User: The target is an SCP-like protein from Strongyloidea, possibly a single domain of it.

Target sequence: MTDNVRQKFLDVHNKYREMVAKGEAEDGLGGKAPKAARMFKLRYDCGLESTAVEYAKKCNYDHSPLEERSYAGENLYSSENPKMDKMQVAERAPEVWFEELKKYGVGQENVLTEKLWARPDTQIGHYTQMIWQSTRYIGCGVQHCPSQTLAVCHYSRGGNVMGEKIYDAGEPCSMCPLFDKCATTSEKLCLTE

Starting binder: MEIREVEIDGVRFLAEVWYNYDGDLILSIVAILDPTDDAPRAADHQFRLTPDGKLYAQKRMQN

This is the structural model for those sequences.
């Protein structure tokens, strides 16, 4: 992992989190995903990167055991190109994960229910982890494998808790813990300390 | 982030204990400690205790 590749993963995640928080993301079940009142700007974490890199080296397109990633959340991406450029991976993997919102939709309730999760021939769990309100940290790894390029991202706190809100709906930053303010005047995300 | 041993209904767990922004107490279960096992078992659940005393058991999902 180089500084440029890790920064790309971080920036693309925060771009999508802000797009959702502003109410600009199309939902495949109709309309736009609701605005987010308490969406945190992710920070990059080298400990999460370490667990993601170690798992990516195994070249296994399956979820890692929870204890091997200190119970972080996990998103996986595989390209059939075993030599995919790592900067392209850092752009494309989050894009594919985020496209689940438009492709399959989540709905305005914005709660991860068993009914929502179990819809046949759908996949939303990469999107919901990317946008999970209580997630504040990310770290990723990319491995050129014999027959694939594998990307692994780890998230703390891990998301996708059944029965939880994905995020609190409302005016951006209106529920941020420090004076109901965004991290900056131009960004619609809460500060992660 | 601190892992603690906790007991719920006579069952021992290792859990990360924290408060969410709504004031709920979260027990992010990392292991179940069964005295008949050679080692702690991995777990994929958390408990959420609301300030009014309601307790929820919630599964962490993998895609």
């Amino acid at each position: 992992m180089t500084d440029n590749v890790r920064q790309k993963f971080l920036d693309v995640h925060n771009k999508y989190r802000e797009m959702v928080a502003k109410g600009e993301a199309e939902d495949g079940l109709g309309g736009k995903a609701p605005k987010a009142a308490r969406m945190f700007k992710l920070r990059y974490d080298c400990g999460l990167e370490s667990t993601a890199v170690e798992y990516a080296k195994k070249c296994n397109y399956d979820h890692s055991p929870l204890e091997e990633r200190s119970y972080a959340g996990e998103n996986l991406y595989s390209s059939e190109n075993p030599k995919m450029d790592k900067m392209q991976v850092a752009e494309r993997a989050p894009e594919v994960w985020f496209e689940e919102l438009k492709k399959y939709g989540v709905g305005q309730e914005n709660v991860l229910t068993e009914k929502l999760w179990a819809r046949p021939d759908t996949q939303i769990g990469h999107y919901t982890q990317m946008i999970w309100q209580s997630t504040r940290y990310i770290g990723c790894g990319v491995q050129h494998c014999p027959s694939q390029t594998l990307a692994v991202c780890h998230y703390s706190r891990g998301g996708n808790v059944m029965g939880e809100k994905i995020y609190d709906a409302g005016e951006p930053c209106s529920m941020c813990p420090l004076f109901d303010k965004c991290a900056t005047t131009s960004e619609k995300l809460c500060l992660t300390e | 982030m601190e892992i603690r041993e906790v007991e719920i209904d006579g069952v021992r767990f290792l859990a990360e204990v924290w408060y969410n922004y709504d004031g709920d107490l979260i027990l992010s279960i990392v292991a179940i400690l069964d005295p008949t096992d050679d080692a702690p078992r991995a777990a994929d659940h958390q408990f959420r205790l609301t300030p009014d005393g309601k307790l929820y058991a919630q599964k962490r999902m993998q895609n």

All structures here are computed, and so is every verdict on whether an edit helps binding, harms it or leaves it alone.

In which direction does the first trial, E16D, V30A, D44E and M61Q, shift affinity?

Model: Downward; affinity likely drops, and the complex cannot be modelled reliably. In the starting binder, E16 forms a salt bridge with target R157, V30 rests on target Y71, and M61 lies against target W117, N160 and M162. D44 only grazes target L66. A shorter acid, a smaller hydrophobe or a polar replacement for methionine could each cost contact, but their effects cannot be separated.

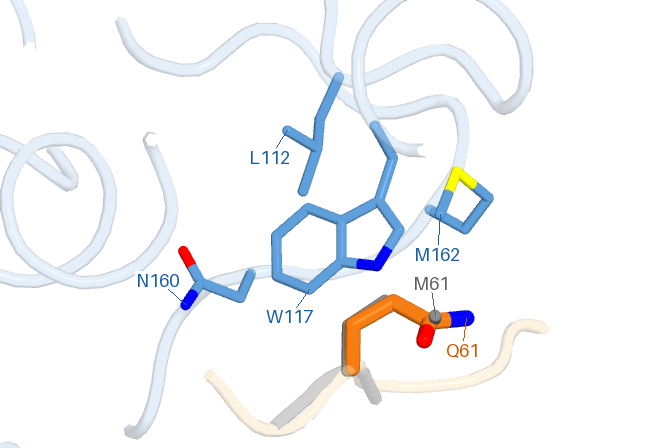
M61Q near target L112, W117, N160 and M162, with the old side chain gray, the new one orange and target residues blue. In every panel, a dashed line is a polar contact in that particular model; only those that persist from model to model count as bonds in the text.

User: Suppose E16V, Q58L, R60F and N63G go into the starting binder. What happens to binding?

Model: It would probably weaken, and no dependable pose emerges. Valine cannot keep the salt bridge to target R157, nor leucine the hydrogen bonds from binder Q58 to target M162 and E164. Glycine removes the binder's terminal side chain, which hydrogen-bonds to target H63 and G125, while R60F alters a contact with target Y71. Any of these could contribute.

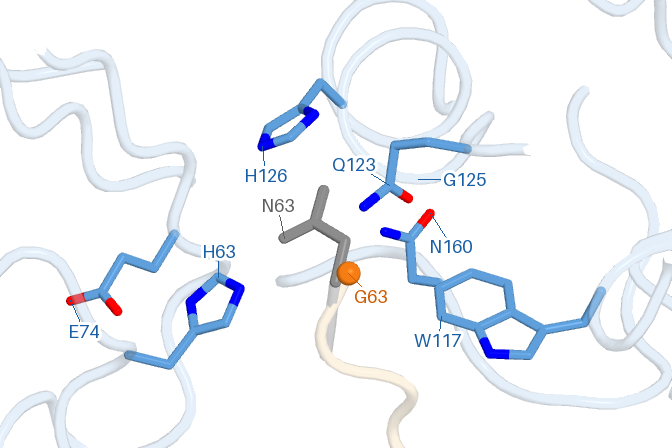
N63G with target H63, W117, G125 and H126.

User: Would ordering D44E alone give me a better binder?

Model: Yes, a far better one by prediction, and it becomes the working design. This helix residue only brushes target L66 in either form, so its own contacts do not explain the gain. Elsewhere, binder E16 settles against target R157, W18 against S134 and Y21 against M175. Binder Y21 loses its contact with target F40 and hydrogen bond to R136, and D22 its salt bridge to R38. The first trial's loss therefore probably came from its other edits.

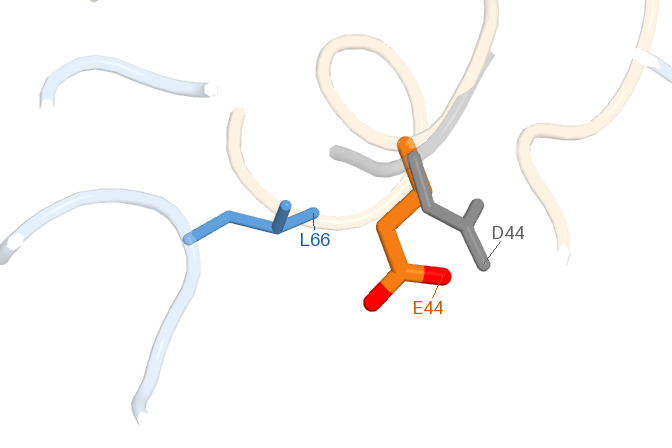
D44E beside target L66.

User: What is the expected outcome of Q62E relative to the working design?

Model: Binding is likely comparable, so the edit is not kept. This binder loop residue still leans on target H63, and its hydrogen bond to target R69 becomes a salt bridge. Binder N63 also picks up target Q123. The charge pair may add little because the amide already engages the arginine, and charged groups must give up water to pair.

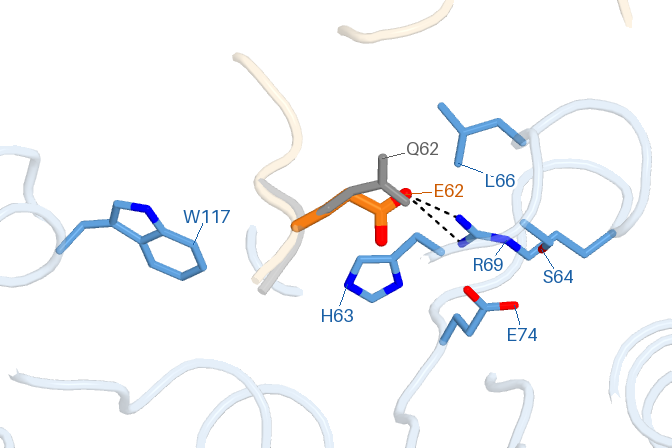
Q62E with target H63, L66 and R69.

User: Does R48L undermine what the working design does well?

Model: Yes, it is predicted to weaken binding and is dropped. R48, on the binder's fourth strand, just reaches target E164 in the working design, whereas leucine makes no lasting contact. Binder Q58 also loses its hydrogen bond to the target M162 backbone, though M61 gains contact with target N160. A long, positive side chain may help organize this area beside the acidic E164.

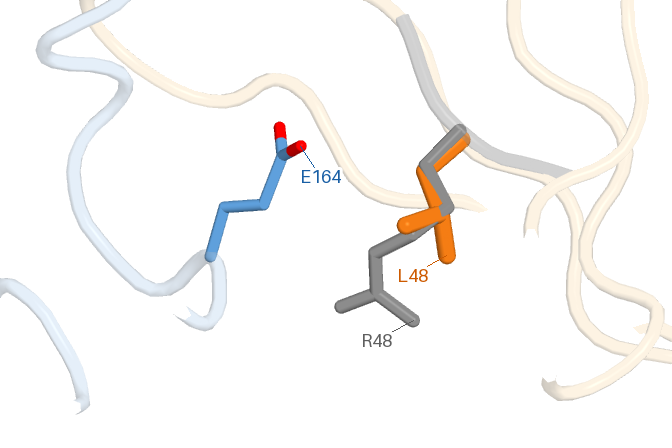
R48L near target E164.

User: With E16R, S28A, E44R and K59L, would the binder hold the target more firmly?

Model: No, far less firmly by prediction, and no trustworthy pose is found. E16R puts a positive charge where the binder paired with target R157, and E44R reverses the charge near target L66. Binder S28 only skims R157, and K59 bonds to target M162 through backbone atoms that leucine also has. The charge reversals are plausible suspects, but neither is isolated.

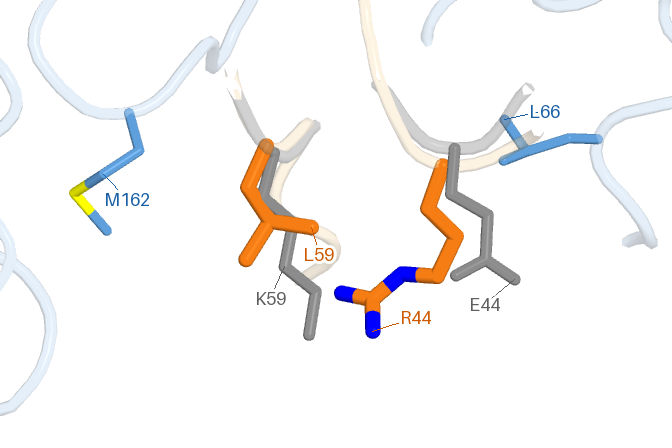
K59L and E44R with target L66 and M162.

User: Which way does I29A move affinity?

Model: Downward; affinity likely falls, and the working design stays. I29, on the binder's third strand, sits against target Y71, while alanine only brushes S70 and Y71. The larger side chain probably supplies nonpolar surface that the tyrosine, or the binder's own fold, depends on.

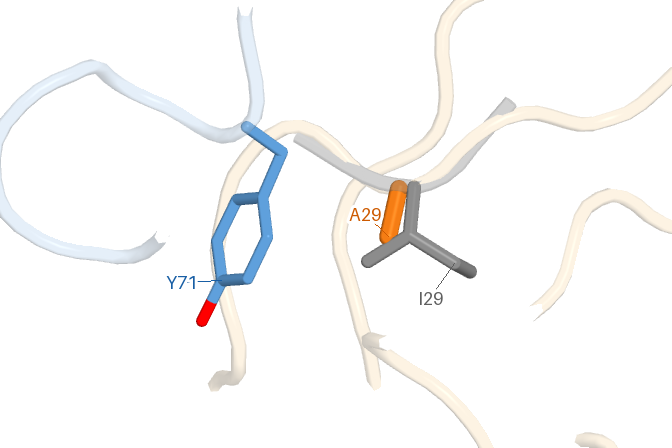
I29A beside target Y71.

User: Suppose Y21L, I29L, Q58Y and Q62E are introduced together. How does binding respond?

Model: It would probably weaken greatly, and the binder cannot be placed with confidence. The edits remove the binder's aromatic ring from target R38 and M175, reshape the contact with target Y71, and put a bulky ring where Q58 meets target V161, M162 and E164. Q62E was neutral alone, so suspicion falls on the others.

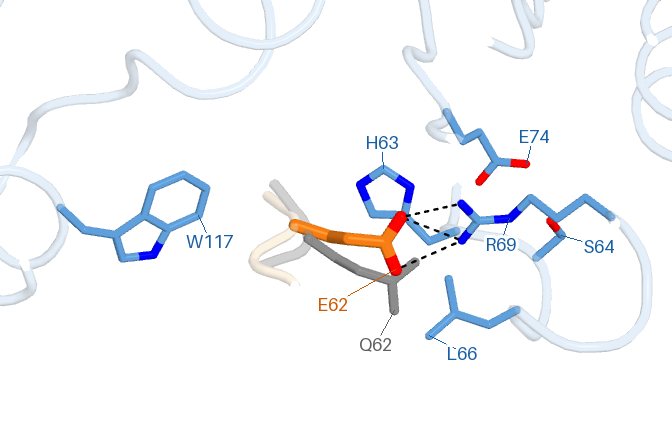
Q62E with target H63, R69 and W117.

User: Would Q46M be a better binder to order?

Model: No, it is predicted to be far worse. Q46, on the binder's fourth strand, rests against target V161. Methionine might seem a natural partner for valine, yet it keeps no stable contact. Binder W18, Y21 and I32 lose target S134, R38 and Y71 respectively, while E44 gains Y71 and R60 gains G158 and G159. Such scattered changes suggest that the whole binder sits differently.

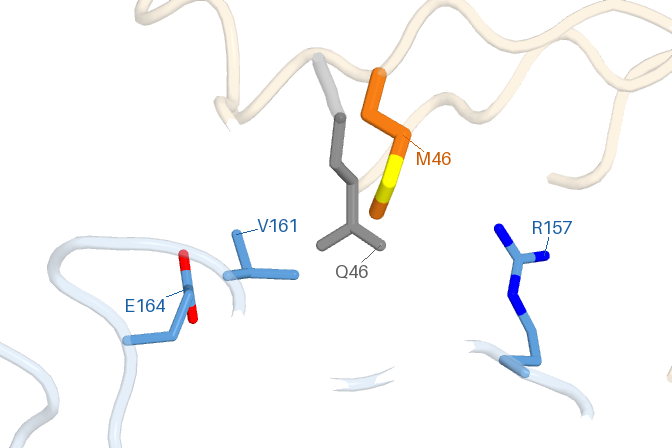
Q46M near target R157, V161 and E164.

User: How is A42L expected to compare with the working design?

Model: Binding is likely improved, and A42L joins D44E in the working design. Neither alanine nor leucine at this helix position stays in touch with the target, so contacts offer no explanation. Leucine might steady the binder's own fold, but that is conjecture.

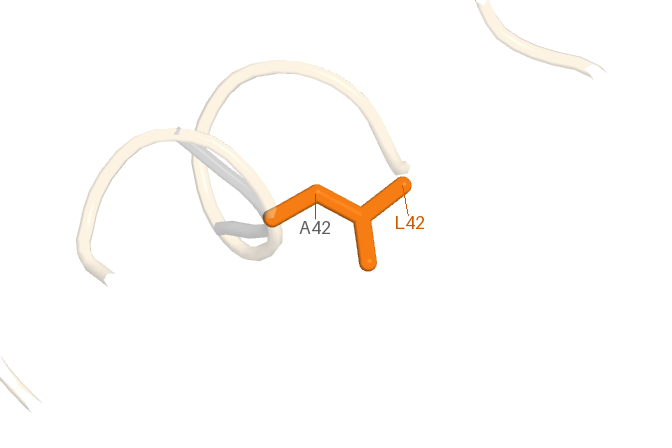
A42L, with no target residue close enough to be drawn.

User: Do E16K, D22K, A31Y and Q58V undermine the working design?

Model: Yes, severely by prediction, leaving no credible pose. Binder E16 and D22 form salt bridges with target R157 and K165, and lysines would set like charges against both. Valine cannot make Q58's side-chain hydrogen bonds, and A31Y adds bulk at the edge of target Y71. The damage cannot be assigned to one edit.

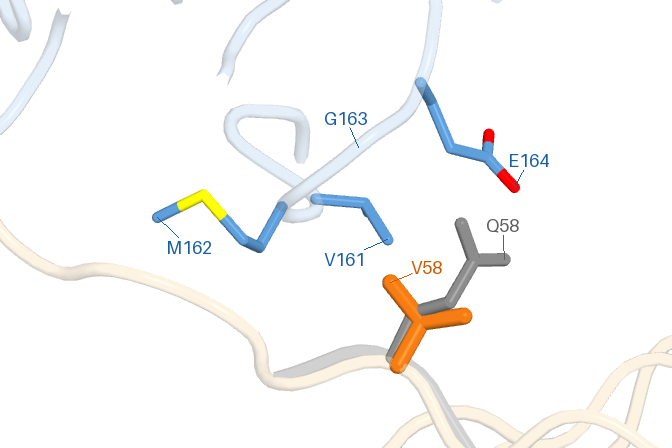
Q58V with target V161, M162, G163 and E164.

User: Would I29V make the binder grip more firmly?

Model: No, the predicted grip is weaker. In the current model, binder I29 only skims target S70 and Y71, and valine actually sits against Y71, so the contacts do not account for the loss. Since alanine also did worse, isoleucine's full size may matter, perhaps within the binder itself.

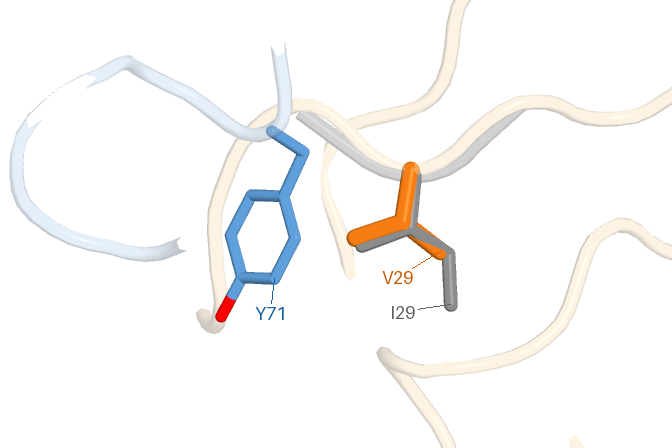
I29V beside target Y71.

User: In which direction does A43L push affinity?

Model: Sharply downward, by prediction. Both alanine and leucine at this binder helix position lie against target Y71, so no lost contact explains it. My inference is that the space beside the ring suits a small side chain and leucine crowds it.

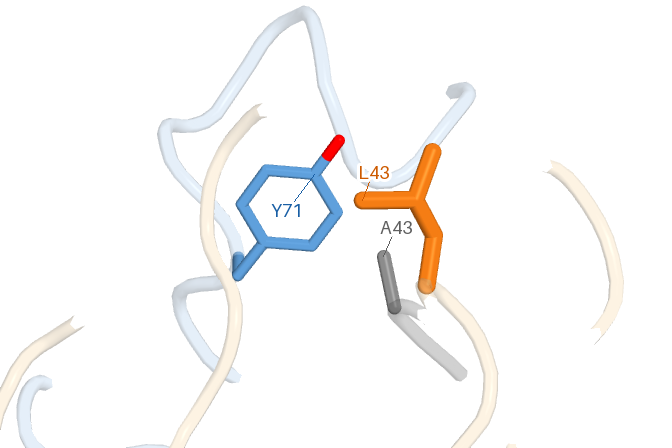
A43L beside target Y71.

User: Suppose E16N is introduced. What happens to binding?

Model: It would probably weaken. E16, on the binder's second strand, lies along target R157 and forms a salt bridge with it. The shorter, neutral asparagine hardly reaches the arginine, and a new contact between binder M1 and target Y137 does not compensate. This lone edit suggests that glutamate's charge, reach or both matter.

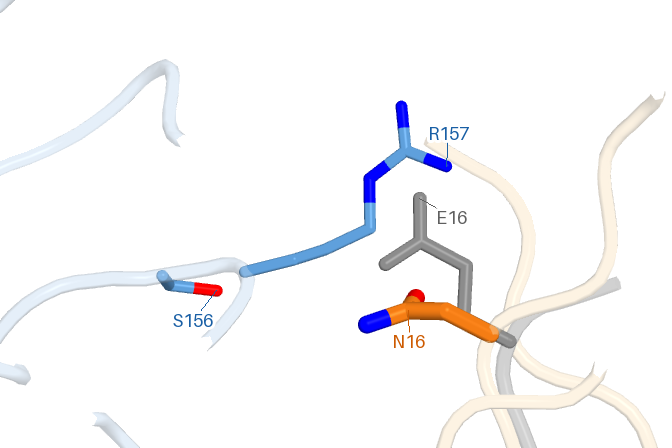
E16N with target S156 and R157.

User: Would ordering Q58M get me a better binder?

Model: No, an equivalent one by prediction, so Q58 stays. On the binder's fifth strand, glutamine rests on target V161 and E164 and hydrogen-bonds to E164 and the M162 backbone. Methionine gives up those bonds but lies along target V161 and G163. Nonpolar contact from a similarly long side chain apparently makes up the difference.

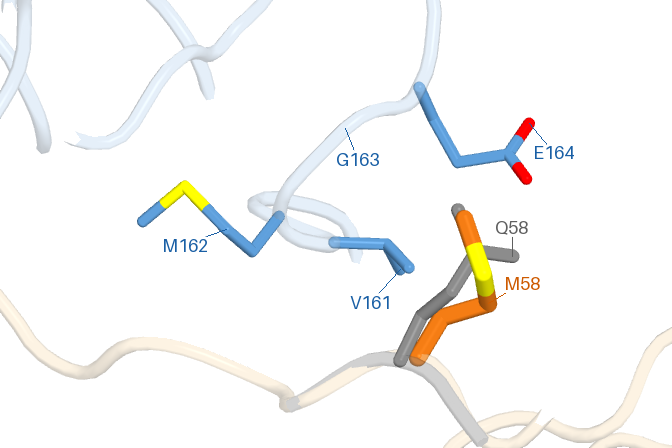
Q58M with target V161, M162, G163 and E164.

User: What is the expected outcome for Q58T?

Model: Binding is likely impaired. Threonine only grazes target V161 and M162 and loses glutamine's hydrogen bonds. The salt bridges from binder D22 to target K165 and binder R48 to target E164 also disappear. Taken with methionine's result, this suggests that reach matters more here than polarity.

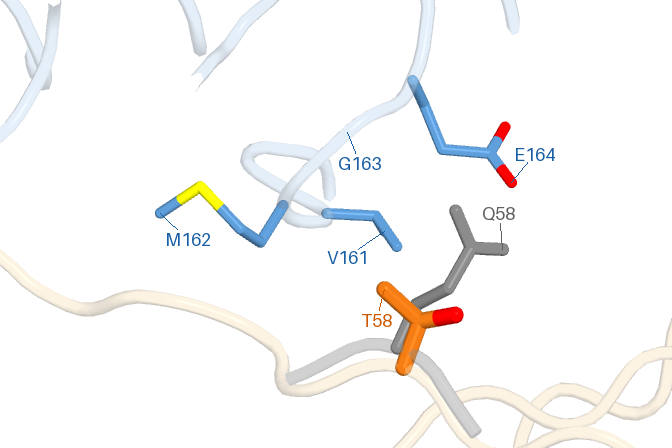
Q58T with target V161, M162, G163 and E164.

User: Do D9E, P35E, A43S and Q62E undermine the working design?

Model: No, they are predicted to build on it, and all are kept. Binder loop positions 9 and 35 have no lasting target contact before or after. S43 remains small and against target Y71, and E62 turns a hydrogen bond with target R69 into a salt bridge. Binder I29 gains contact with Y71 as I32 loses it. No single edit can take the credit, especially as Q62E alone was neutral earlier.

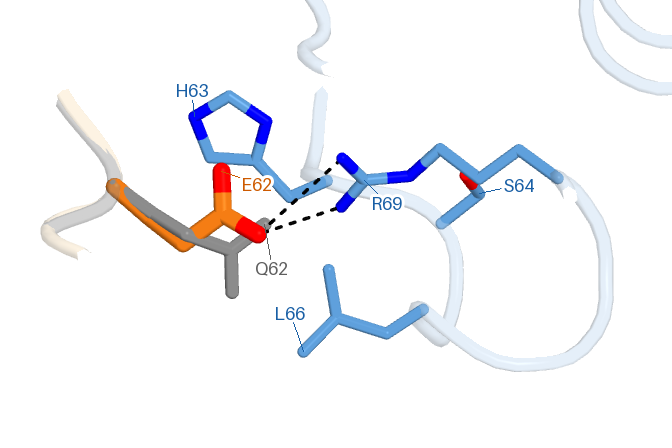
Q62E with target H63, S64, L66 and R69.

User: Which design is best overall, and what does this target want from a binder?

Model: The best carries D9E, P35E, A42L, A43S, D44E and Q62E. Its interface is confidently modelled, and it is predicted to bind far better than the start.

Final binder: MEIREVEIEGVRFLAEVWYNYDGDLILSIVAILDETDDAPRLSEHQFRLTPDGKLYAQKRMEN

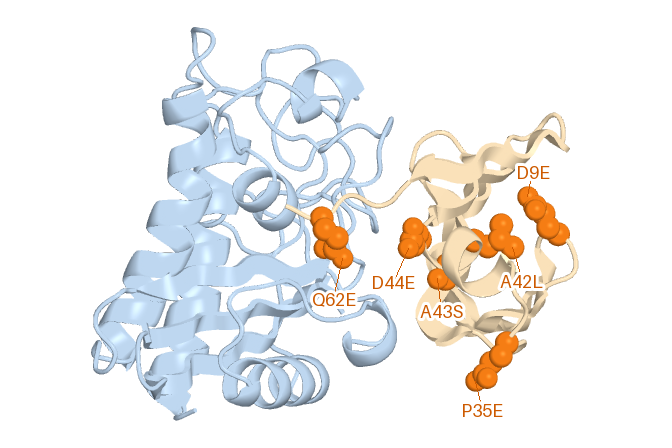
The final complex, with the target pale blue, the binder pale orange and side chains that differ from the start as orange spheres.

The predictions favor glutamate at binder position 16 to pair with target R157. Around target V161 to E164, they favor Q46, the positive R48 and a long, unbranched side chain at 58, either glutamine or methionine. Beside target Y71, they favor isoleucine at 29 and a small residue at 43. E44 and L42 also help, for reasons their contacts do not reveal. Position 62 accepts glutamine or glutamate facing target R69.

The modelled interface also includes backbone hydrogen bonds from binder K59 and M61 to target M162 and N160. Binder M61 meets target W117, N63 meets H63, G125 and H126, W18 meets S134 and R157, Y21 meets R38 and M175, and D22 pairs with K165. These are reasonable to preserve, though none is tested alone.

The predictions disfavor shortening binder positions 16, 29 or 58, adding bulk at 43, and putting nonpolar residues such as methionine at 46 or leucine at 48. On evidence from combined edits only, they also argue against positive charges facing target R157 or K165.